Client: What is the target, and where is its site?

Consultant: It is a BspC domain-containing protein from Chitinolyticbacter, possibly just one domain of it. The site spans helices, strands and a loop.

Client: The target sequence is: MNRLLLPLLLAAPLLASAAEAPQAVSADVIRCYERLLERVPKRTPYSSILASESQLAAGQVERQRSAFSSRISQPVDARVIIRGTGWRERTEVPLWLKCGLNNGQIVTWEVEKRVSQNPS

The starting design, a 70-residue minibinder, is: SPELERILEKYDLPEYEEVFEELAGQPLIRRRPGQLLAAFRFLVRRSGAPADERRDALFRELERAAARAA

Consultant: Every structure and outcome here is a computed prediction, with no assay behind it. Each round mutates the binder and compares it with the running best.

Client: Should isoleucine in place of Gln35 go into affinity maturation?

Consultant: Yes, it is predicted to boost binding greatly, and it becomes the running best. Glutamine lies against the target's Tyr33 and hydrogen-bonds to Glu34. Isoleucine gives up that bond but touches both residues and Leu37 too. This helical patch apparently favors a nonpolar side chain.

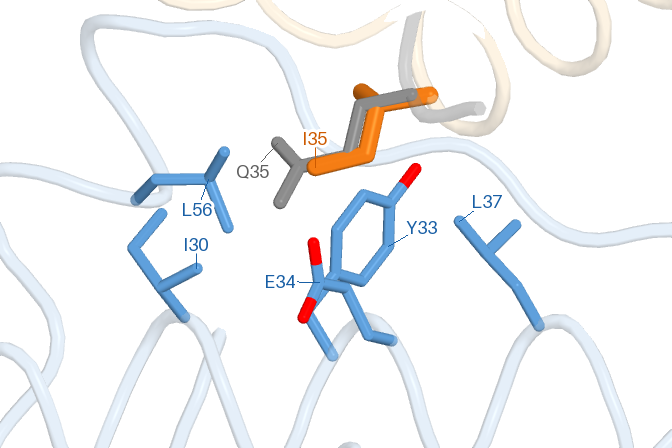
Isoleucine (orange) in place of Gln35 (gray), with the target's Tyr33, Glu34 and Leu37 in blue. Dashes in these pictures mark polar contacts in a single prediction; the text follows the consensus of the predictions, so the two can differ.

Client: Does tyrosine in place of Arg31 make a better binder?

Consultant: No, a poorer one in the predictions. Neither side chain holds a steady target contact, so the cause is unclear. The binder shifts, and its Ile29 and Arg45 lose contacts with the target's Glu53 and Ser47, respectively.

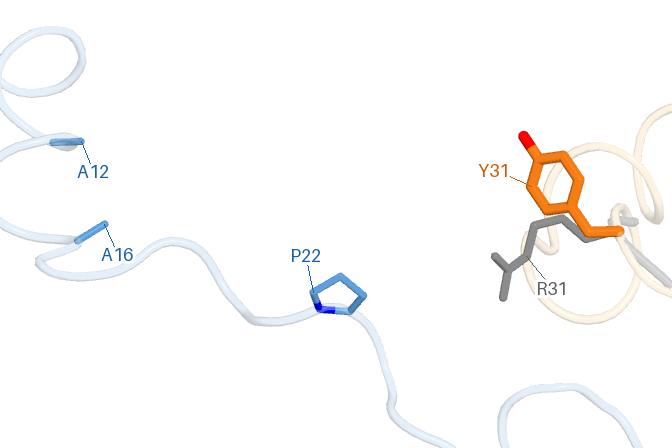
Tyrosine in place of Arg31, with the target's Ala12, Ala16 and Pro22.

Client: Which way do glycine in place of Leu28 and glutamate in place of Phe42 push binding?

Consultant: Sharply downward, as modelled, with no reliable placement of the binder. Leu28 touches the target's Val25 and Glu53, while Phe42 nestles among its Ser48, Ile49, Leu50, Thr85, Gly86, Trp87 and Glu92. Glycine removes one side chain and glutamate puts a charge where a ring fits; either could be responsible.

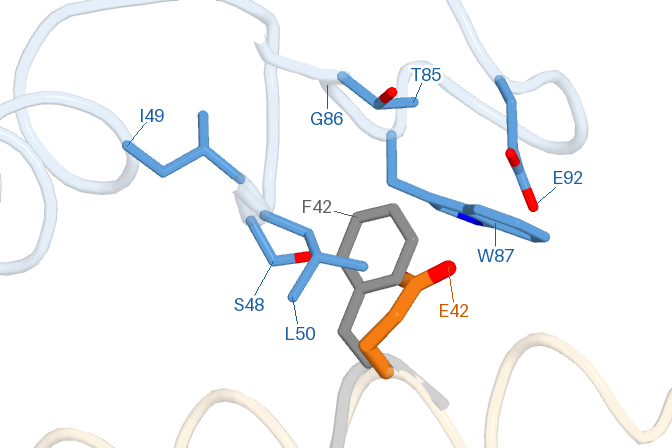
Glutamate in place of Phe42, overlaid on the earlier pose near the target's Leu50, Trp87 and Glu92.

Client: Should arginine in place of Glu9, with valine in place of Leu28, bind worse?

Consultant: No, predicted binding is about the same, so the running best stands. Position 9 has no steady target contact either way. Valine preserves leucine's contacts with the target's Val25 and Glu53, including the backbone hydrogen bond, so a smaller side chain seems sufficient.

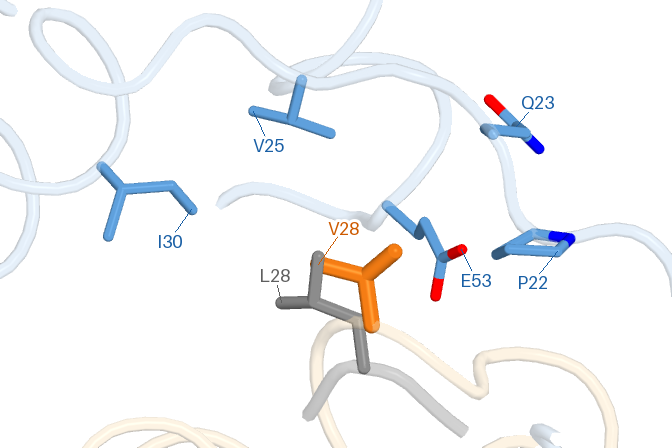
Valine in place of Leu28, with the target's Val25, Ile30 and Glu53.

Client: Are tyrosine in place of Leu28 and valine in place of Arg30 worth taking forward?

Consultant: No, they are predicted to undermine binding. Tyrosine still reaches the target's Val25 and Glu53, but the binder moves and its Arg45 loses the bond to the target's Ser47. Position 30 only grazes the target before and after. The ring may be too bulky, though neither mutation is isolated.

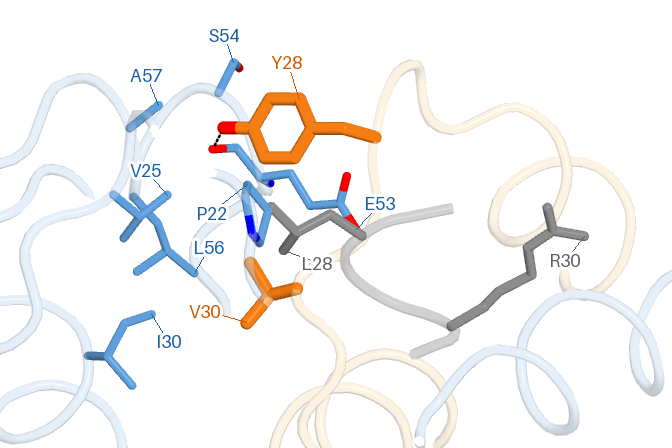
Tyrosine in place of Leu28 and valine in place of Arg30, with the old binder overlaid on the new pose near the target's Val25, Ile30 and Glu53.

Client: Do valine in place of Leu28 and glutamate in place of Arg31 beat the running best?

Consultant: Yes, this is the better predicted binder, and both carry forward. Valine retains leucine's contacts, and position 31 still has no steady partner. The pose shifts, costing the binder's Gln26 its bond to the target's Glu53 backbone. Valine's earlier neutral pairing hints that glutamate matters, but the contacts don't explain the gain.

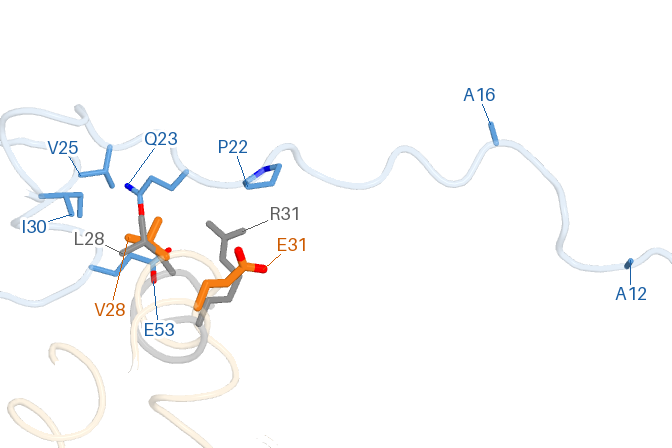
Valine in place of Leu28 and glutamate in place of Arg31, with the target's Pro22, Val25 and Glu53.

Client: Where do aspartate in place of Glu17 and proline in place of Ala51 send binding?

Consultant: Downward, by prediction. Neither original residue steadily touches the target. Aspartate gains a salt bridge to the target's Arg3, while proline gains nothing, and the pose changes. Proline might constrain its loop unfavorably, but the contacts leave the loss unexplained.

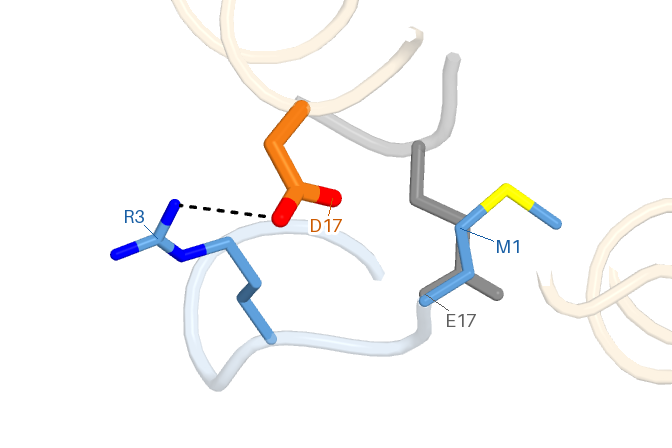
Aspartate in place of Glu17, with the old binder overlaid on the new pose near the target's Met1 and Arg3.

Client: Would tryptophan in place of Val28 and tyrosine in place of Ile29 bind worse?

Consultant: Yes, far worse in the predictions. Tryptophan trades the target's Val25 for Pro22, Ile30 and Leu56, while keeping Glu53. Tyrosine loses isoleucine's contact and backbone bond with that glutamate, bonding instead to the target's Ala51 backbone. The binder shifts, perhaps to accommodate the rings.

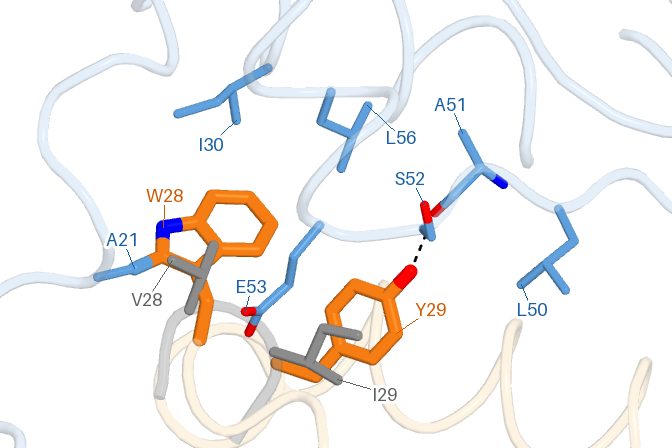
Tryptophan in place of Val28 and tyrosine in place of Ile29, with the old binder overlaid on the new pose near the target's Ile30, Ala51 and Glu53.

Client: Should we adopt leucine in place of Val28 and lysine in place of Phe42?

Consultant: No, predicted binding falls steeply, and no dependable pose emerges. Leucine has already served at position 28, so suspicion falls on lysine. A flexible, charged chain probably cannot replace the ring's broad contact with the target's strands.

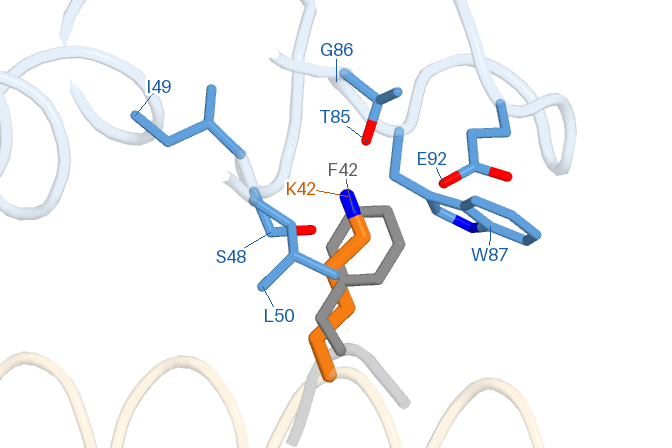
Lysine in place of Phe42, with the target's Leu50, Trp87 and Glu92.

Client: Is the binder better with tyrosine in place of Pro27 and threonine in place of Phe42?

Consultant: No, it is predicted to be much poorer, again without a trustworthy pose. Proline only brushes the target's Glu53, whereas phenylalanine fills the site by its Leu50 and Trp87. Threonine is probably too small and polar there, though tyrosine may also contribute.

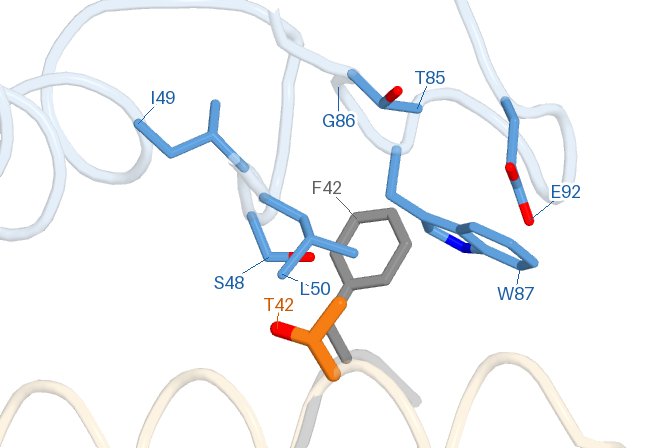
Threonine in place of Phe42, overlaid on the earlier pose near the target's Ile49, Leu50 and Trp87.

Client: In which direction does tyrosine in place of Arg45 push binding?

Consultant: Far downward, as computed. Arginine hydrogen-bonds to the target's Ser47 and rests against Trp87. Tyrosine loses the bond and scarcely reaches the tryptophan, and new contacts from the binder's Pro27 and Arg46 don't compensate. Arginine's long chain and polar tip seem suited to doing both jobs.

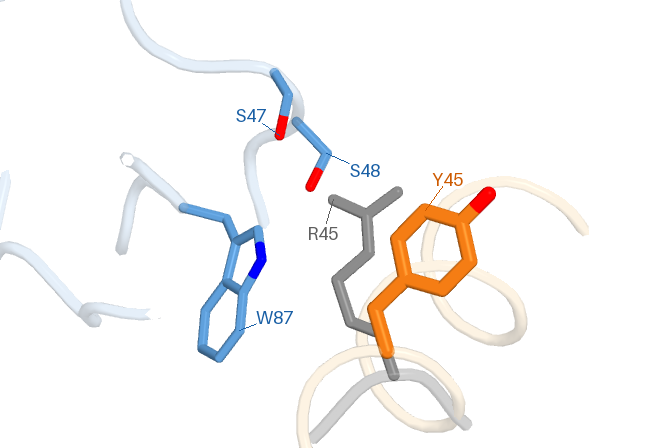
Tyrosine in place of Arg45, with the target's Ser47, Ser48 and Trp87.

Client: Should arginine in place of Gln26, with leucine in place of Arg45, bind worse?

Consultant: Yes, much worse by prediction. Position 26 goes from touching the target's Glu53 to forming a salt bridge with it, and the pose moves. Leucine keeps contact with the target's Trp87 but cannot hydrogen-bond to Ser47. That fits a need for the bond, although two mutations blur the cause.

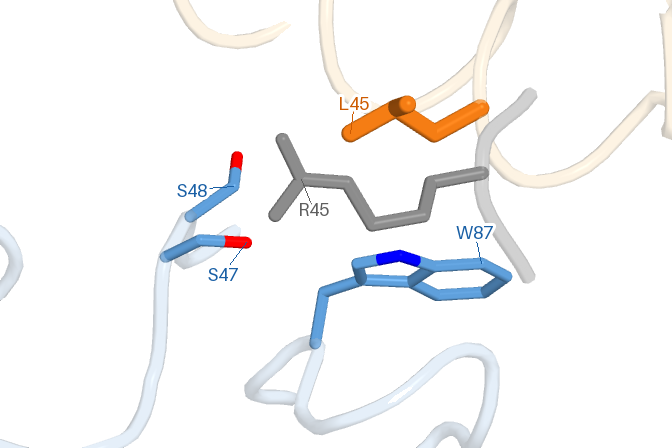
Leucine in place of Arg45, with the target's Ser47, Ser48 and Trp87.

Client: Do tyrosine in place of Pro27 and arginine in place of Val28 belong in affinity maturation?

Consultant: No, they are predicted to weaken binding severely. Tyrosine swaps proline's light touch on the target's Glu53 for contact with Ser52 and a bond to the Ala51 backbone. Arginine keeps the backbone bond to the target's Glu53 but loses valine's snug fit against it and Val25, which may help explain the displaced pose.

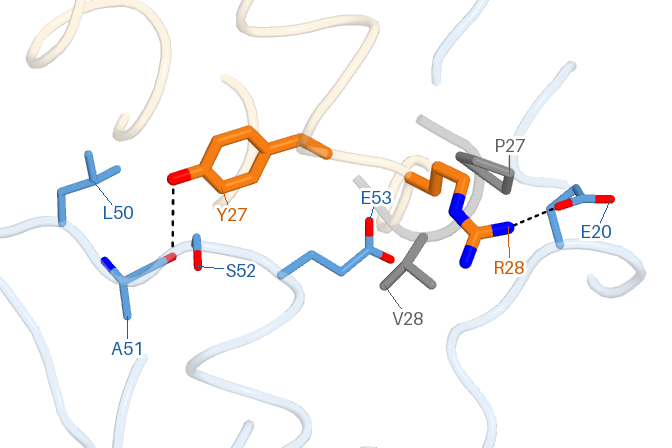
Tyrosine in place of Pro27 and arginine in place of Val28, with the old binder overlaid on the new pose near the target's Ala51, Ser52 and Glu53.

Client: Do leucine in place of Ala24 and arginine in place of Asp56 make a better binder?

Consultant: Yes, predicted binding improves, giving a new running best. Both sit in helices without steady target contact, before or after. They might stabilize the binder's fold, but the contacts offer no explanation.

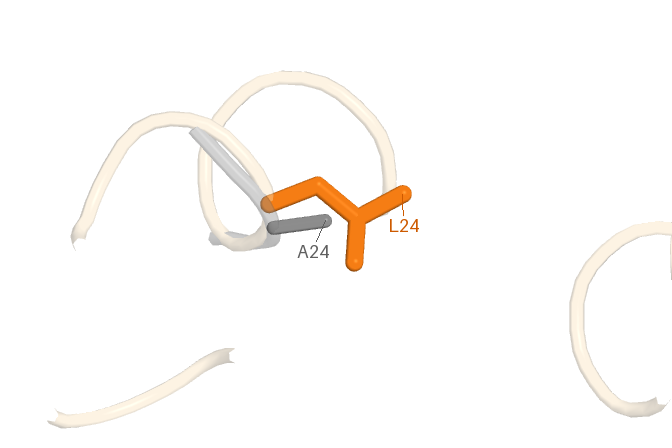
Leucine in place of Ala24, with no target residue close enough to draw.

Client: Which way do alanine in place of Leu37 and valine in place of Ala66 move binding?

Consultant: Downward, as modelled. Neither position steadily contacts the target in either version, yet the binder's Ile29 loses its backbone bond to the target's Glu53. Altered packing within the binder could be responsible.

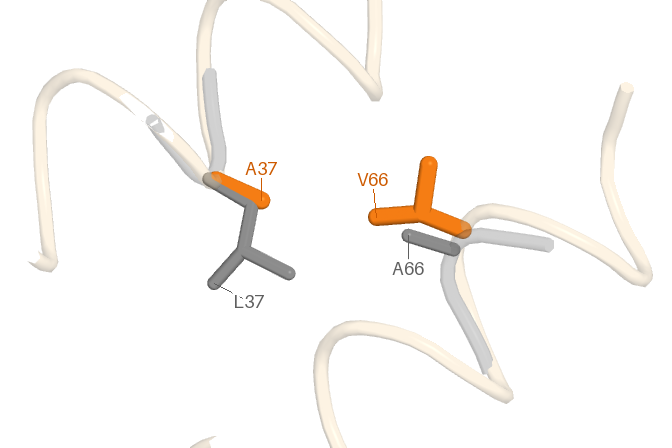
Alanine in place of Leu37 and valine in place of Ala66, with no target residue close enough to draw.

Client: Would isoleucine in place of Val28 and lysine in place of Ala39 bind worse?

Consultant: Yes, far worse in the predictions. Isoleucine exchanges the target's Ile30 for Leu56. Alanine merely skims the target's Leu50, whereas lysine presses against it and bonds to the Ala51 backbone. Meanwhile, the binder's Ile29 loses its hold on the target's Glu53. Added bulk at either position may pry that contact apart.

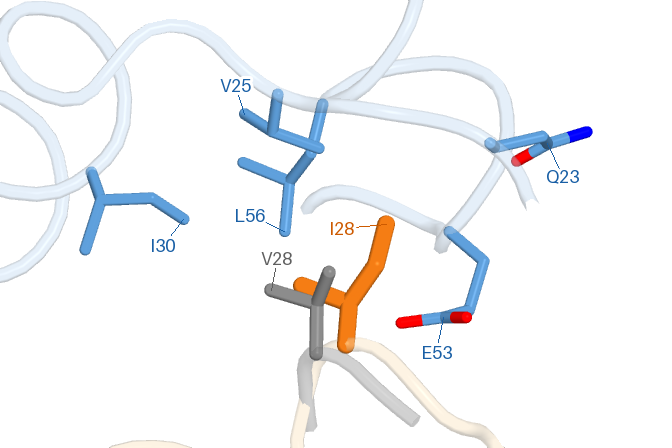
Isoleucine in place of Val28, with the target's Val25, Ile30, Glu53 and Leu56.

Client: Which design is best overall?

Consultant: The one carrying Leu24, Val28, Glu31, Ile35 and Arg56. It is predicted to bind far better than the start, with a confidently modelled interface.

Its sequence is: SPELERILEKYDLPEYEEVFEELLGQPVIRERPGILLAAFRFLVRRSGAPADERRRALFRELERAAARAA

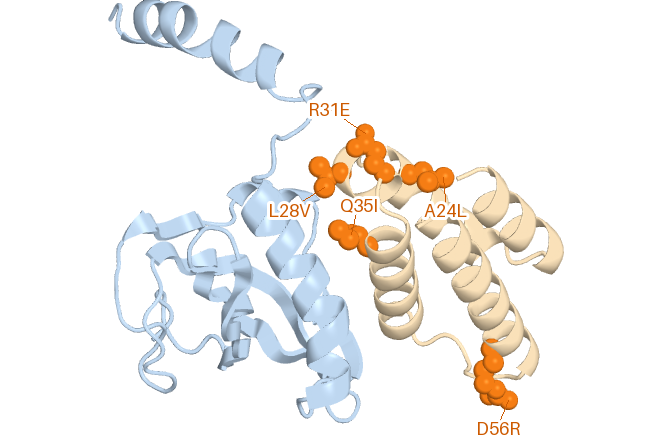
The final complex, with the target pale blue, the binder pale orange and side chains that differ from the start as orange spheres.

Client: What does this target want from a binder?

Consultant: On the target's helical patch, the predictions favor nonpolar side chains: the binder's Ile35 against Tyr33 and Glu34, and its Ala38 against Leu37. Binder position 28 suits valine or leucine beside the target's Val25, with the backbones of Val28 and Ile29 bonding to the target's Glu53.

On the target's strands, they favor the binder's aromatic Phe42 by Leu50 and Trp87, its Arg45 bonding to Ser47 and Ser48, and its Arg46 forming a salt bridge with Glu92.

They disfavor charged or small polar residues at binder position 42, replacing Arg45, and bulky substitutions at 27 to 29 or 39, though most of that evidence comes from paired mutations. Avoid judging by new contacts alone, since added salt bridges and hydrogen bonds often accompany weaker predicted binding.